# Side chains at the interface of a minibinder and a PIN family toxin

The starting design was a helical minibinder of 76 residues, modelled with two helices and a loop lying against a putative PIN family toxin from a Bacteroidota toxin-antitoxin system.

Target sequence: MSNAYVLDTNTVISALFWPDSLPAKACHKAQTGKPVISQAIVEEWRRVIHRPKFDKLMPLDQRSDRLETFIDQCTLITVNQVIRVCRDPKDDMFLSLAKEANATLIVSGDKDLLTLHPFDGIPIITARVFLDMR

Starting binder sequence: NNAGKSLLDRFADLYAFMMDYAEELGIGKDDKAVQRDLKKEFIKIVPEYWENEDFDEDEVKERLKKAVKRVAKRHQ

Predicted structure:
Amino acid sequence: MSNAYVLDTNTVISALFWPDSLPAKACHKAQTGKPVISQAIVEEWRRVIHRPKFDKLMPLDQRSDRLETFIDQCTLITVNQVIRVCRDPKDDMFLSLAKEANATLIVSGDKDLLTLHPFDGIPIITARVFLDMR
Amino acid sequence: NNAGKSLLDRFADLYAFMMDYAEELGIGKDDKAVQRDLKKEFIKIVPEYWENEDFDEDEVKERLKKAVKRVAKRHQ
Repeated sequence: MSNAYVLDTNTVISALFWPDSLPAKACHKAQTGKPVISQAIVEEWRRVIHRPKFDKLMPLDQRSDRLETFIDQCTLITVNQVIRVCRDPKDDMFLSLAKEANATLIVSGDKDLLTLHPFDGIPIITARVFLDMR
Repeated sequence: NNAGKSLLDRFADLYAFMMDYAEELGIGKDDKAVQRDLKKEFIKIVPEYWENEDFDEDEVKERLKKAVKRVAKRHQ
């Protein structure tokens, strides 16, 4: 059974814009296991990728295609229990997903998530720490 | 950090700053080789900050300006 990995929004979207970056390397390592997503996360990522500010970085068609390609490589998990512990409710969806999927770990650079480490026994670690693991 | 901007927003703003500065210096913004080199410089500088939300954006901007100047000399 492969390891199940949760990746936060900043990690995934940054990886799409900067393919040789630290977050991109983390996404590639997660793809050697099972990156997981929920419908709520997919909807959030689609909303984020449509922000007009990103037009300066990459055309919408290109960044949308990259996002959908990544989503297609993830395993969709149905989340039945909503967890509400974070200051920002959008961070709760990563915790809810991780618990539902019995995730091996969560990759995030967000201090609000990192301070919850470990969450119900699930590690929350940075991309650098994730990449340095065997 | 939720204090105002996400890391993603801050990196996008820094990338836009670098590209705006390159345009101010008259470097061909539509030149694919220049664009590639600017992106490579951004990726080299930014990885130091992926793990540290508390970085000084003015310091990063100064490093990015120097990187743009290096690319400009390379393409003279």

On binder helix 1, Leu8 and Ala12 covered a hydrophobic patch formed by target Ile13, Phe17, Phe54 and Leu57, while Asp9 and Asp13 paired with nearby basic residues. Side chains from helices 1 and 2 surrounded target Trp18, and the binder's acidic loop reached target Lys111 and Arg128.

All structures and outcomes here were predicted by computer, and binding was never measured. Each round mutated the working design, meaning the best-ranked binder up to that point.

## The acidic loop and the Trp18 contact

Round 1 changed binder Glu51, which formed a salt bridge with target Arg128, to Asp. The variant ranked about the same and was not kept. Asp51 lay against target Thr126 and hydrogen-bonded to the backbone of Ala127 and Arg128, perhaps offsetting the lost ion pair.

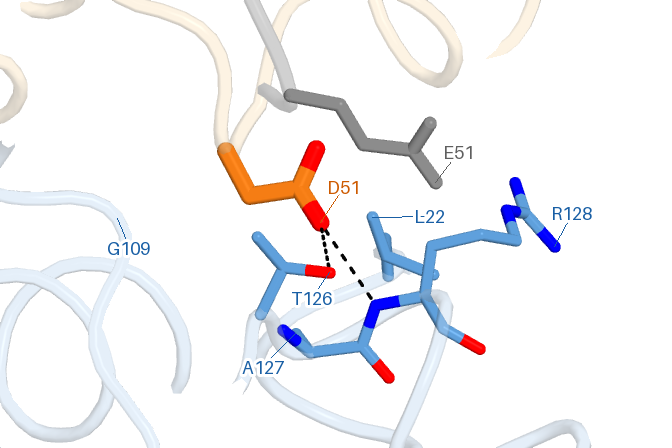
Binder Glu51 to Asp near target Thr126, Ala127 and Arg128, with the old side chain gray, the new one orange and target residues blue. Throughout, dashed lines are the polar contacts of just the one model drawn; only those that persist from model to model count as bonds in the text.

In round 2, binder Phe11, resting against target Trp18, became Val. The ranking hardly moved, and Phe stayed. Valine still reached Trp18, suggesting that this contact did not require an aromatic ring.

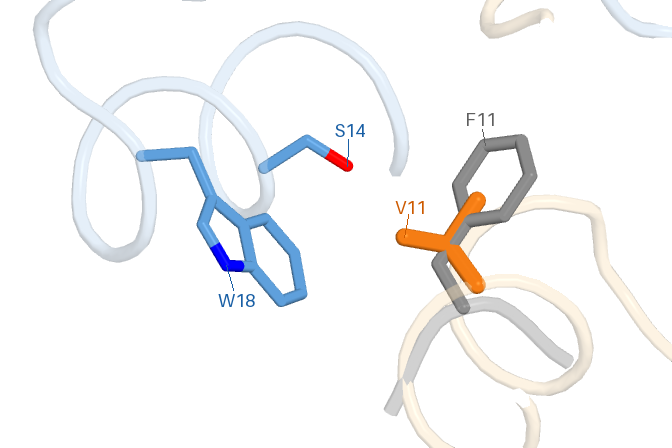
Binder Phe11 to Val, with target Ser14 and Trp18.

## Helix 1 and the surrounding contacts

Round 3 mutated binder Ala16, which only grazed target Lys56, to Ile. The modelled interface improved, and Ile16 entered the working design. It packed against target Lys53, Lys56 and Leu57. Lysine has a hydrocarbon stretch beneath its charged tip, so these residues probably offered a nonpolar surface that alanine was too short to cover.

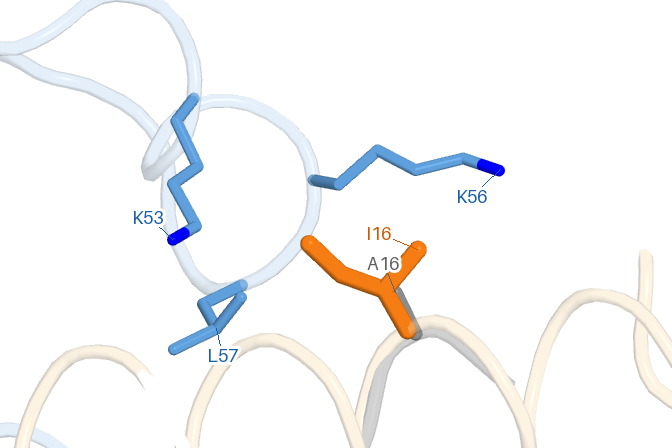
Binder Ala16 to Ile, with target Lys53, Lys56 and Leu57.

Round 4 replaced binder Ile16, seated on that surface, with Asp. The mutation was computed to be unfavorable. Aspartate scarcely reached target Lys56, and binder Leu8, Ala12 and Tyr15 also lost packing. Despite the neighboring lysines, nonpolar bulk apparently served better here than a short, charged side chain.

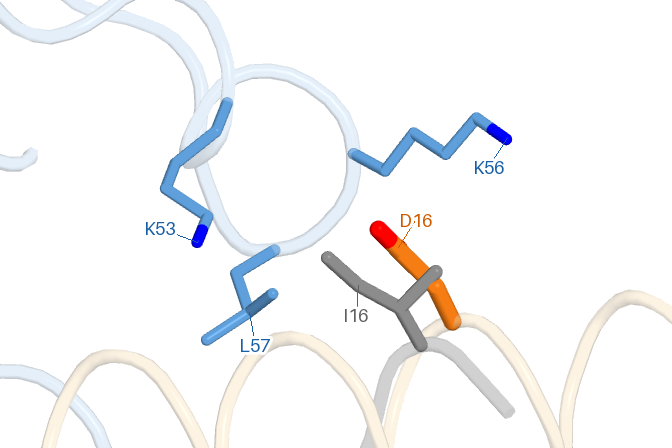
Binder Ile16 to Asp, with target Lys53, Lys56 and Leu57.

Round 5 combined binder Ile16 to Val with Ile43 to Ala. Ile16 had touched target Lys53, Lys56 and Leu57, and Ile43 had touched target Trp18 and Asp20. The pair ranked worse. Val16 retained only Lys56, and Ala43 made no lasting contact. Reduced packing was the likely cause, although the cost could not be divided between the mutations.

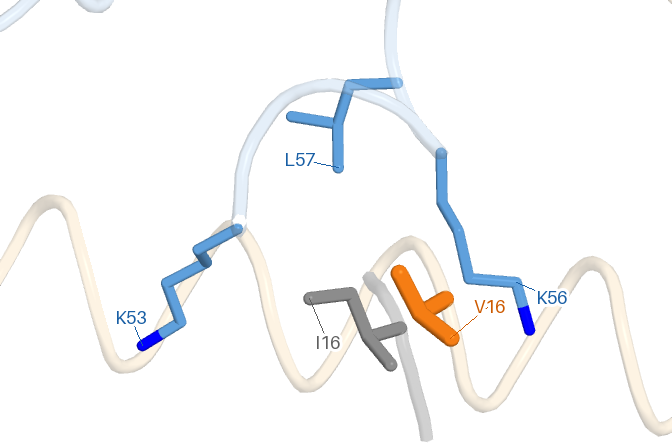
Binder Ile16 to Val, with target Lys53, Lys56 and Leu57.

In round 6, binder Tyr15, which spanned target Trp18 and Leu57, became Val. The result was inferior by the score. Valine kept Trp18 but lost Leu57, presumably being too short to bridge them.

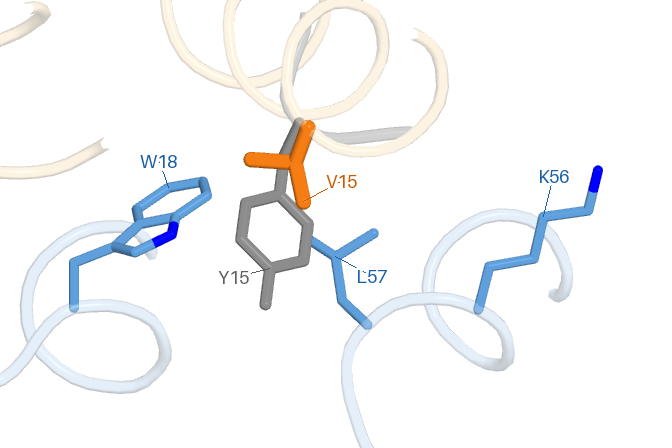
Binder Tyr15 to Val, with target Trp18, Lys56 and Leu57.

Round 7 changed binder Asp9, salt-bridged to target Arg51 and Lys53, to Gln. The modelled interface deteriorated. The neutral amide merely brushed Lys53, which suggested that the negative charge mattered here.

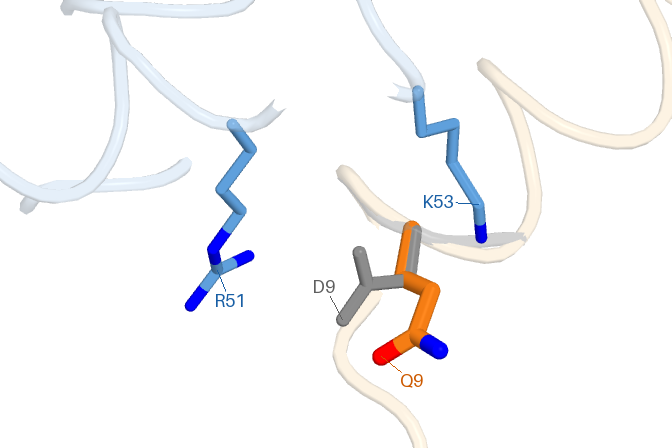
Binder Asp9 to Gln, with target Arg51 and Lys53.

Round 8 turned both binder Ile16 and Glu51 to Gln. Ile16 had covered target Lys53, Lys56 and Leu57, while Glu51 now met target Leu22 and hydrogen-bonded to Thr126 and the backbone of Ala127 and Arg128. This variant ranked far worse. It could not be placed reliably on the target, so no contacts were available to explain the drop or assign it to either mutation.

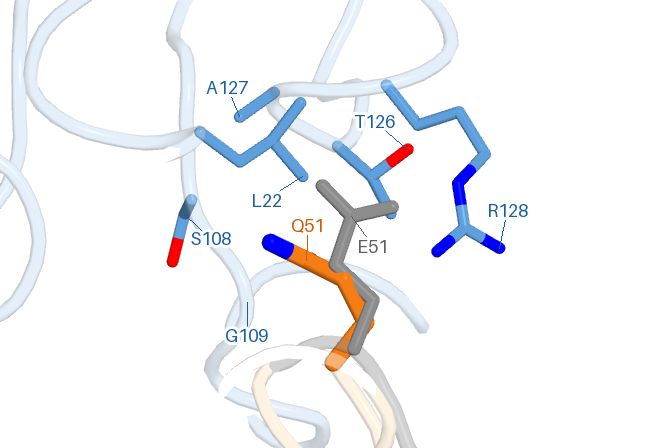
Binder Glu51 to Gln, with target Leu22, Thr126, Ala127 and Arg128.

Round 9 mutated binder Tyr15, lying across target Trp18 and Leu57, to Leu. This was computed to be unfavorable. Leucine reached both partners, though binder Ala12 lost its contact with target Leu57. Taken with the valine result, this suggested that the broad ring fitted better than smaller aliphatic groups.

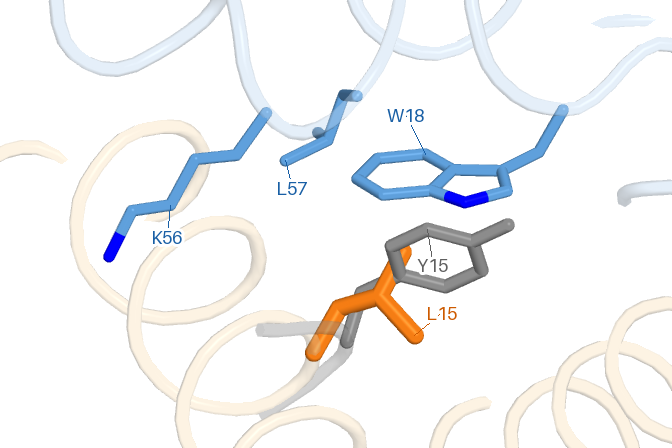
Binder Tyr15 to Leu, with target Trp18, Lys56 and Leu57.

Round 10 paired binder Leu8 to Ser with Ile43 to Val. Leu8 had nestled among target Asn10, Ile13, Phe17 and Phe54, and Ile43 against target Trp18 and Asp20. The variant ranked worse. Ser8 touched Asn10 and Ile13, with a backbone hydrogen bond to Asn10, but missed both phenylalanines. Val43 kept only Trp18, and binder Asp9 lost its salt bridge to target Lys53. Either mutation could have contributed.

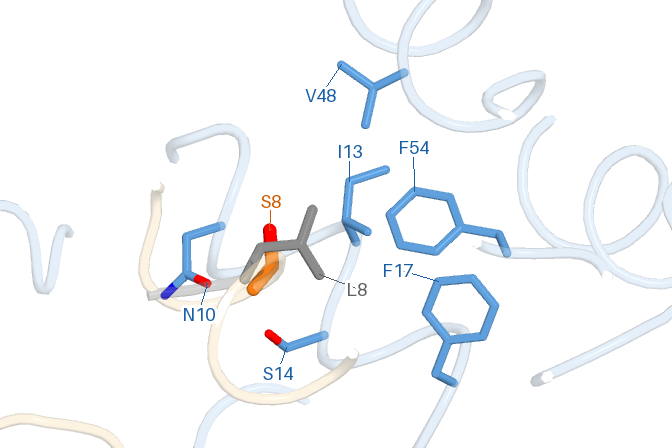
Binder Leu8 to Ser, with target Asn10, Ile13, Phe17 and Phe54.

In round 11, binder Asp13, an ionic partner of target Lys53, became Glu. The change was computed to be about neutral, and Asp stayed. The salt bridge persisted, probably because the flexible lysine could accommodate either length of acid.

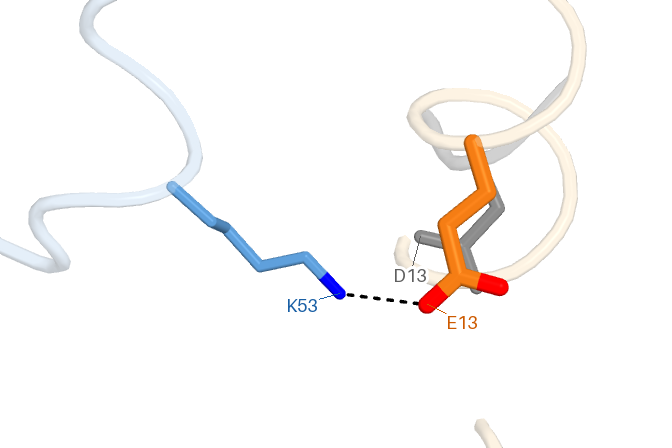
Binder Asp13 to Glu, with target Lys53.

Round 12 joined binder Ile16 to Ser with Trp50 to Leu. Ile16 had rested on target Lys53, Lys56 and Leu57, and Trp50 on target Ser14, Leu22 and Pro23. The combination was far inferior by the score, and its position on the target was uncertain. Shrinking contacts on both helices may have been responsible, but the individual effects were not separated.

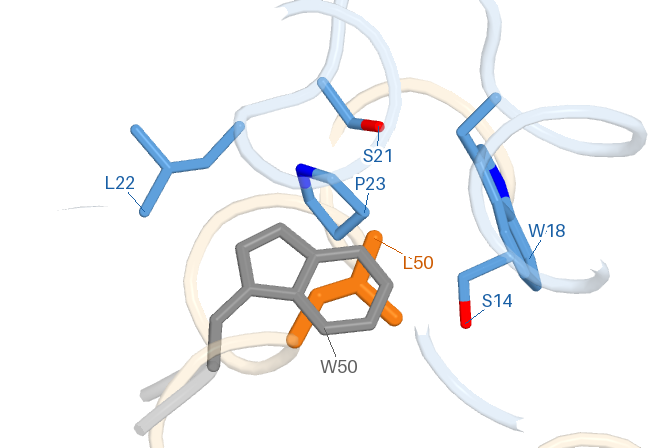
Binder Trp50 to Leu, with target Ser14, Trp18, Leu22 and Pro23.

Round 13 changed binder Leu8, in contact with target Asn10, Ile13, Phe17 and Phe54, to Ala. The modelled interface deteriorated. Alanine had a backbone hydrogen bond to Asn10 but packed only against Ile13. Made alone, this mutation supported the inference that position 8 needed to reach the target's phenylalanines.

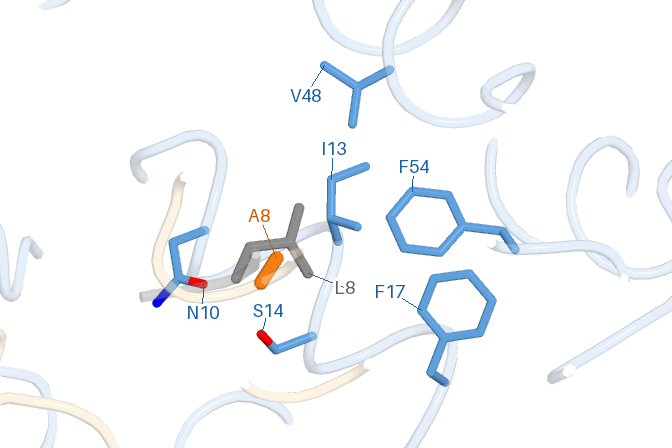
Binder Leu8 to Ala, with target Asn10, Ile13, Phe17 and Phe54.

## Helix 2 and the edges of the interface

In round 14, binder Ile43, which lay against target Trp18 and Asp20, became Arg. The ranking was essentially unchanged, and Ile remained. Arginine formed a salt bridge with Asp20, but neither it nor binder Tyr15 now packed against target Trp18. The new ion pair may have roughly balanced the lost packing.

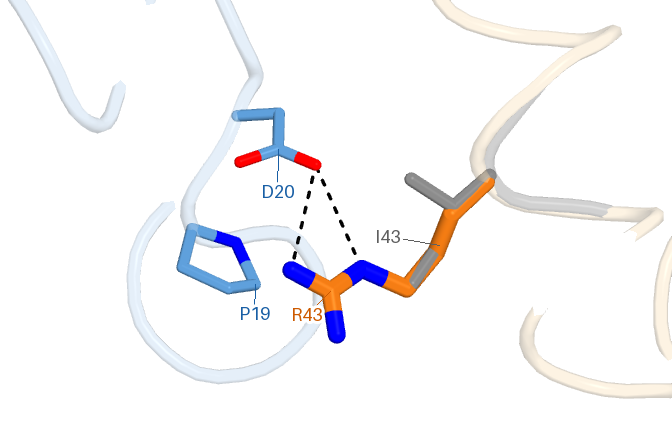
Binder Ile43 to Arg near target Pro19 and Asp20, with the old binder laid onto the new pose.

Round 15 mutated binder Trp50, touching target Ser14, Leu22 and Pro23, to His. The variant was comparable by the score and was not adopted. Histidine kept only Pro23, while binder Leu7 gained contact with target Asn10. A smaller ring appeared sufficient here.

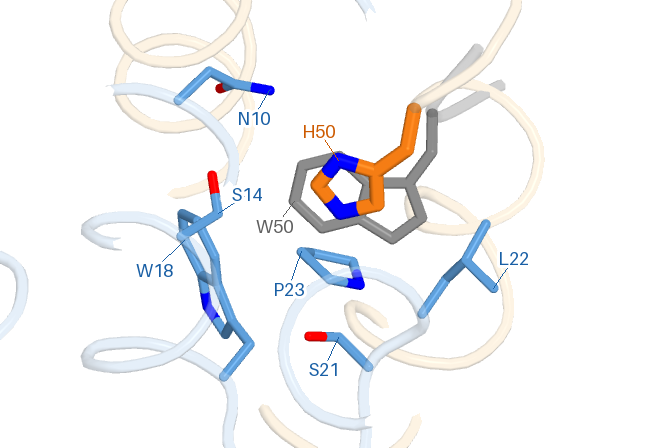
Binder Trp50 to His, with target Asn10, Ser14, Leu22 and Pro23.

Round 16 combined binder Glu51 to Asp with Arg74 to Lys. Glu51 had contacted target Leu22 and the stretch from Thr126 to Arg128, whereas Arg74, on helix 3, had no consistent partner on the target. The pair ranked better, and both mutations joined the working design. Asp51 kept the Thr126 packing and the hydrogen bonds to the target backbone, Lys74 remained unengaged, and binder Leu7 gained contact with target Asn10. These contacts did not clearly explain the gain. Asp51 alone had been neutral in the starting design and Lys74 was never tried alone, so neither could take the credit.

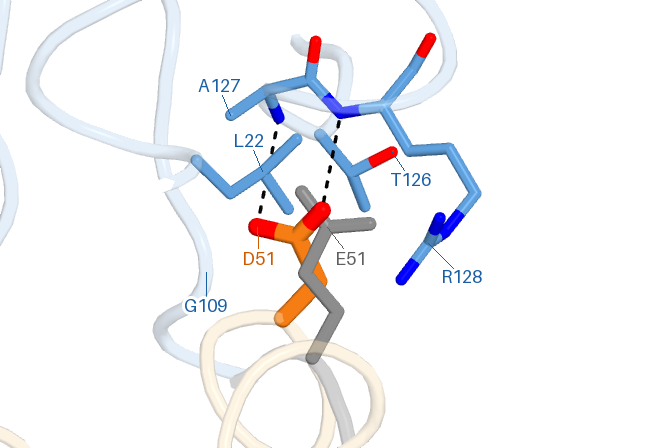
Binder Glu51 to Asp, with target Leu22, Thr126, Ala127 and Arg128.

Round 17 changed binder Ile16, then packed against target Lys56 and Leu57, to Val. The mutation was computed to be unfavorable. Valine lost Leu57, and binder Leu7 lost target Asn10. The extra carbon of isoleucine seemed to supply useful reach.

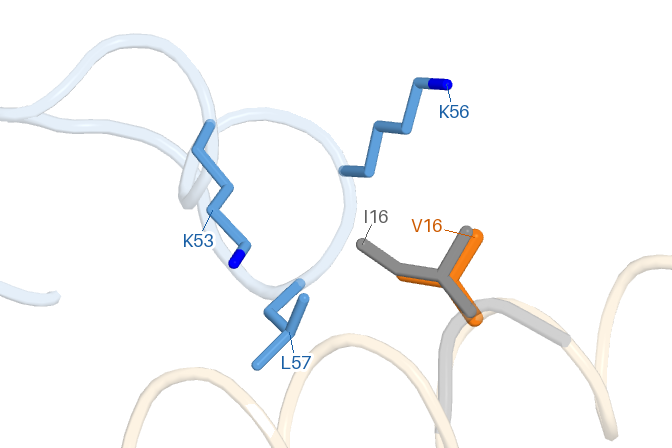
Binder Ile16 to Val, with target Lys53, Lys56 and Leu57.

In round 18, binder Pro47, which only skimmed target Leu22 and Arg128, became Asp. The variant ranked far better and became the working design. Asp47 packed against target Ser21 and Leu22 and hydrogen-bonded to the Leu22 backbone. Nearby contacts shifted: binder Val46 gained target Pro23, binder Ile43 exchanged target Asp20 for Ser21, and binder Trp50 left target Trp18. The carboxylate probably satisfied an exposed backbone amide, and removing proline may also have relaxed helix 2.

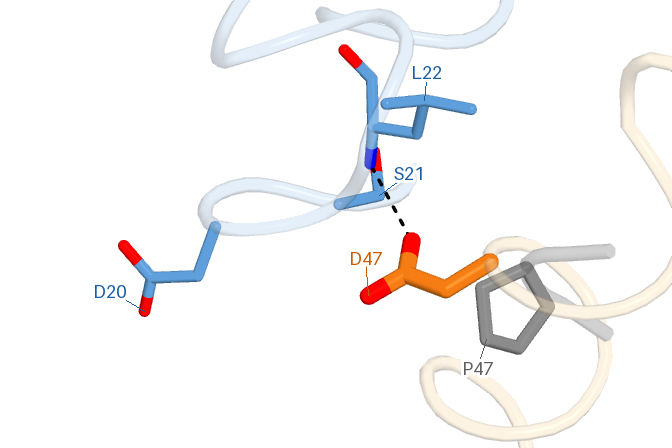
Binder Pro47 to Asp, with target Asp20, Ser21 and Leu22.

## The whole interface

The best design carried Ala16 to Ile, Pro47 to Asp, Glu51 to Asp and Arg74 to Lys. It ranked far better than the start, and its interface was predicted with confidence.

Final binder sequence: NNAGKSLLDRFADLYIFMMDYAEELGIGKDDKAVQRDLKKEFIKIVDEYWDNEDFDEDEVKERLKKAVKRVAKKHQ

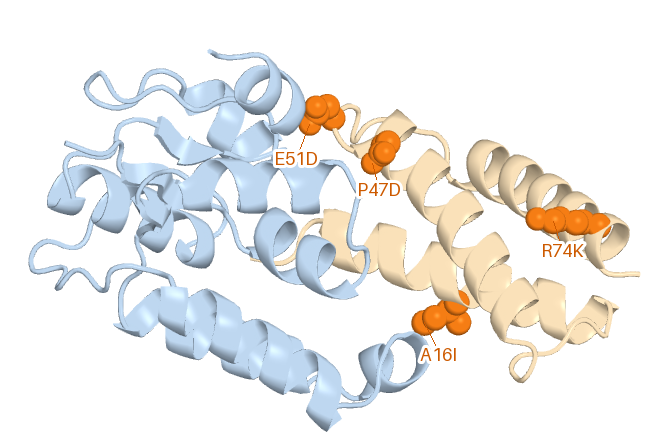
The final complex, with the target pale blue, the binder pale orange and side chains that differ from the start as orange spheres.

On binder helix 1, the predictions favored hydrophobic side chains with enough reach: Leu8 against target Phe17 and Phe54, Tyr15 across target Trp18 and Leu57, and Ile16 on target Leu57 and the adjacent lysines. They also favored binder Asp9 beside target Arg51 and Lys53 and, on helix 2, Asp47 in place of proline at the backbone of target Leu22.

Other binder positions were more permissive in single mutations, accepting Phe or Val at 11, either acid at 13 and 51, Ile or Arg at 43, and Trp or His at 50. Asp51 with Lys74 was favored as a pair. The changes to avoid, by these predictions, were smaller side chains at 8, 15 or 16, an acid at 16, and loss of the charge at 9. The poorest outcomes came when a polar residue at 16 accompanied Gln51 or Leu50.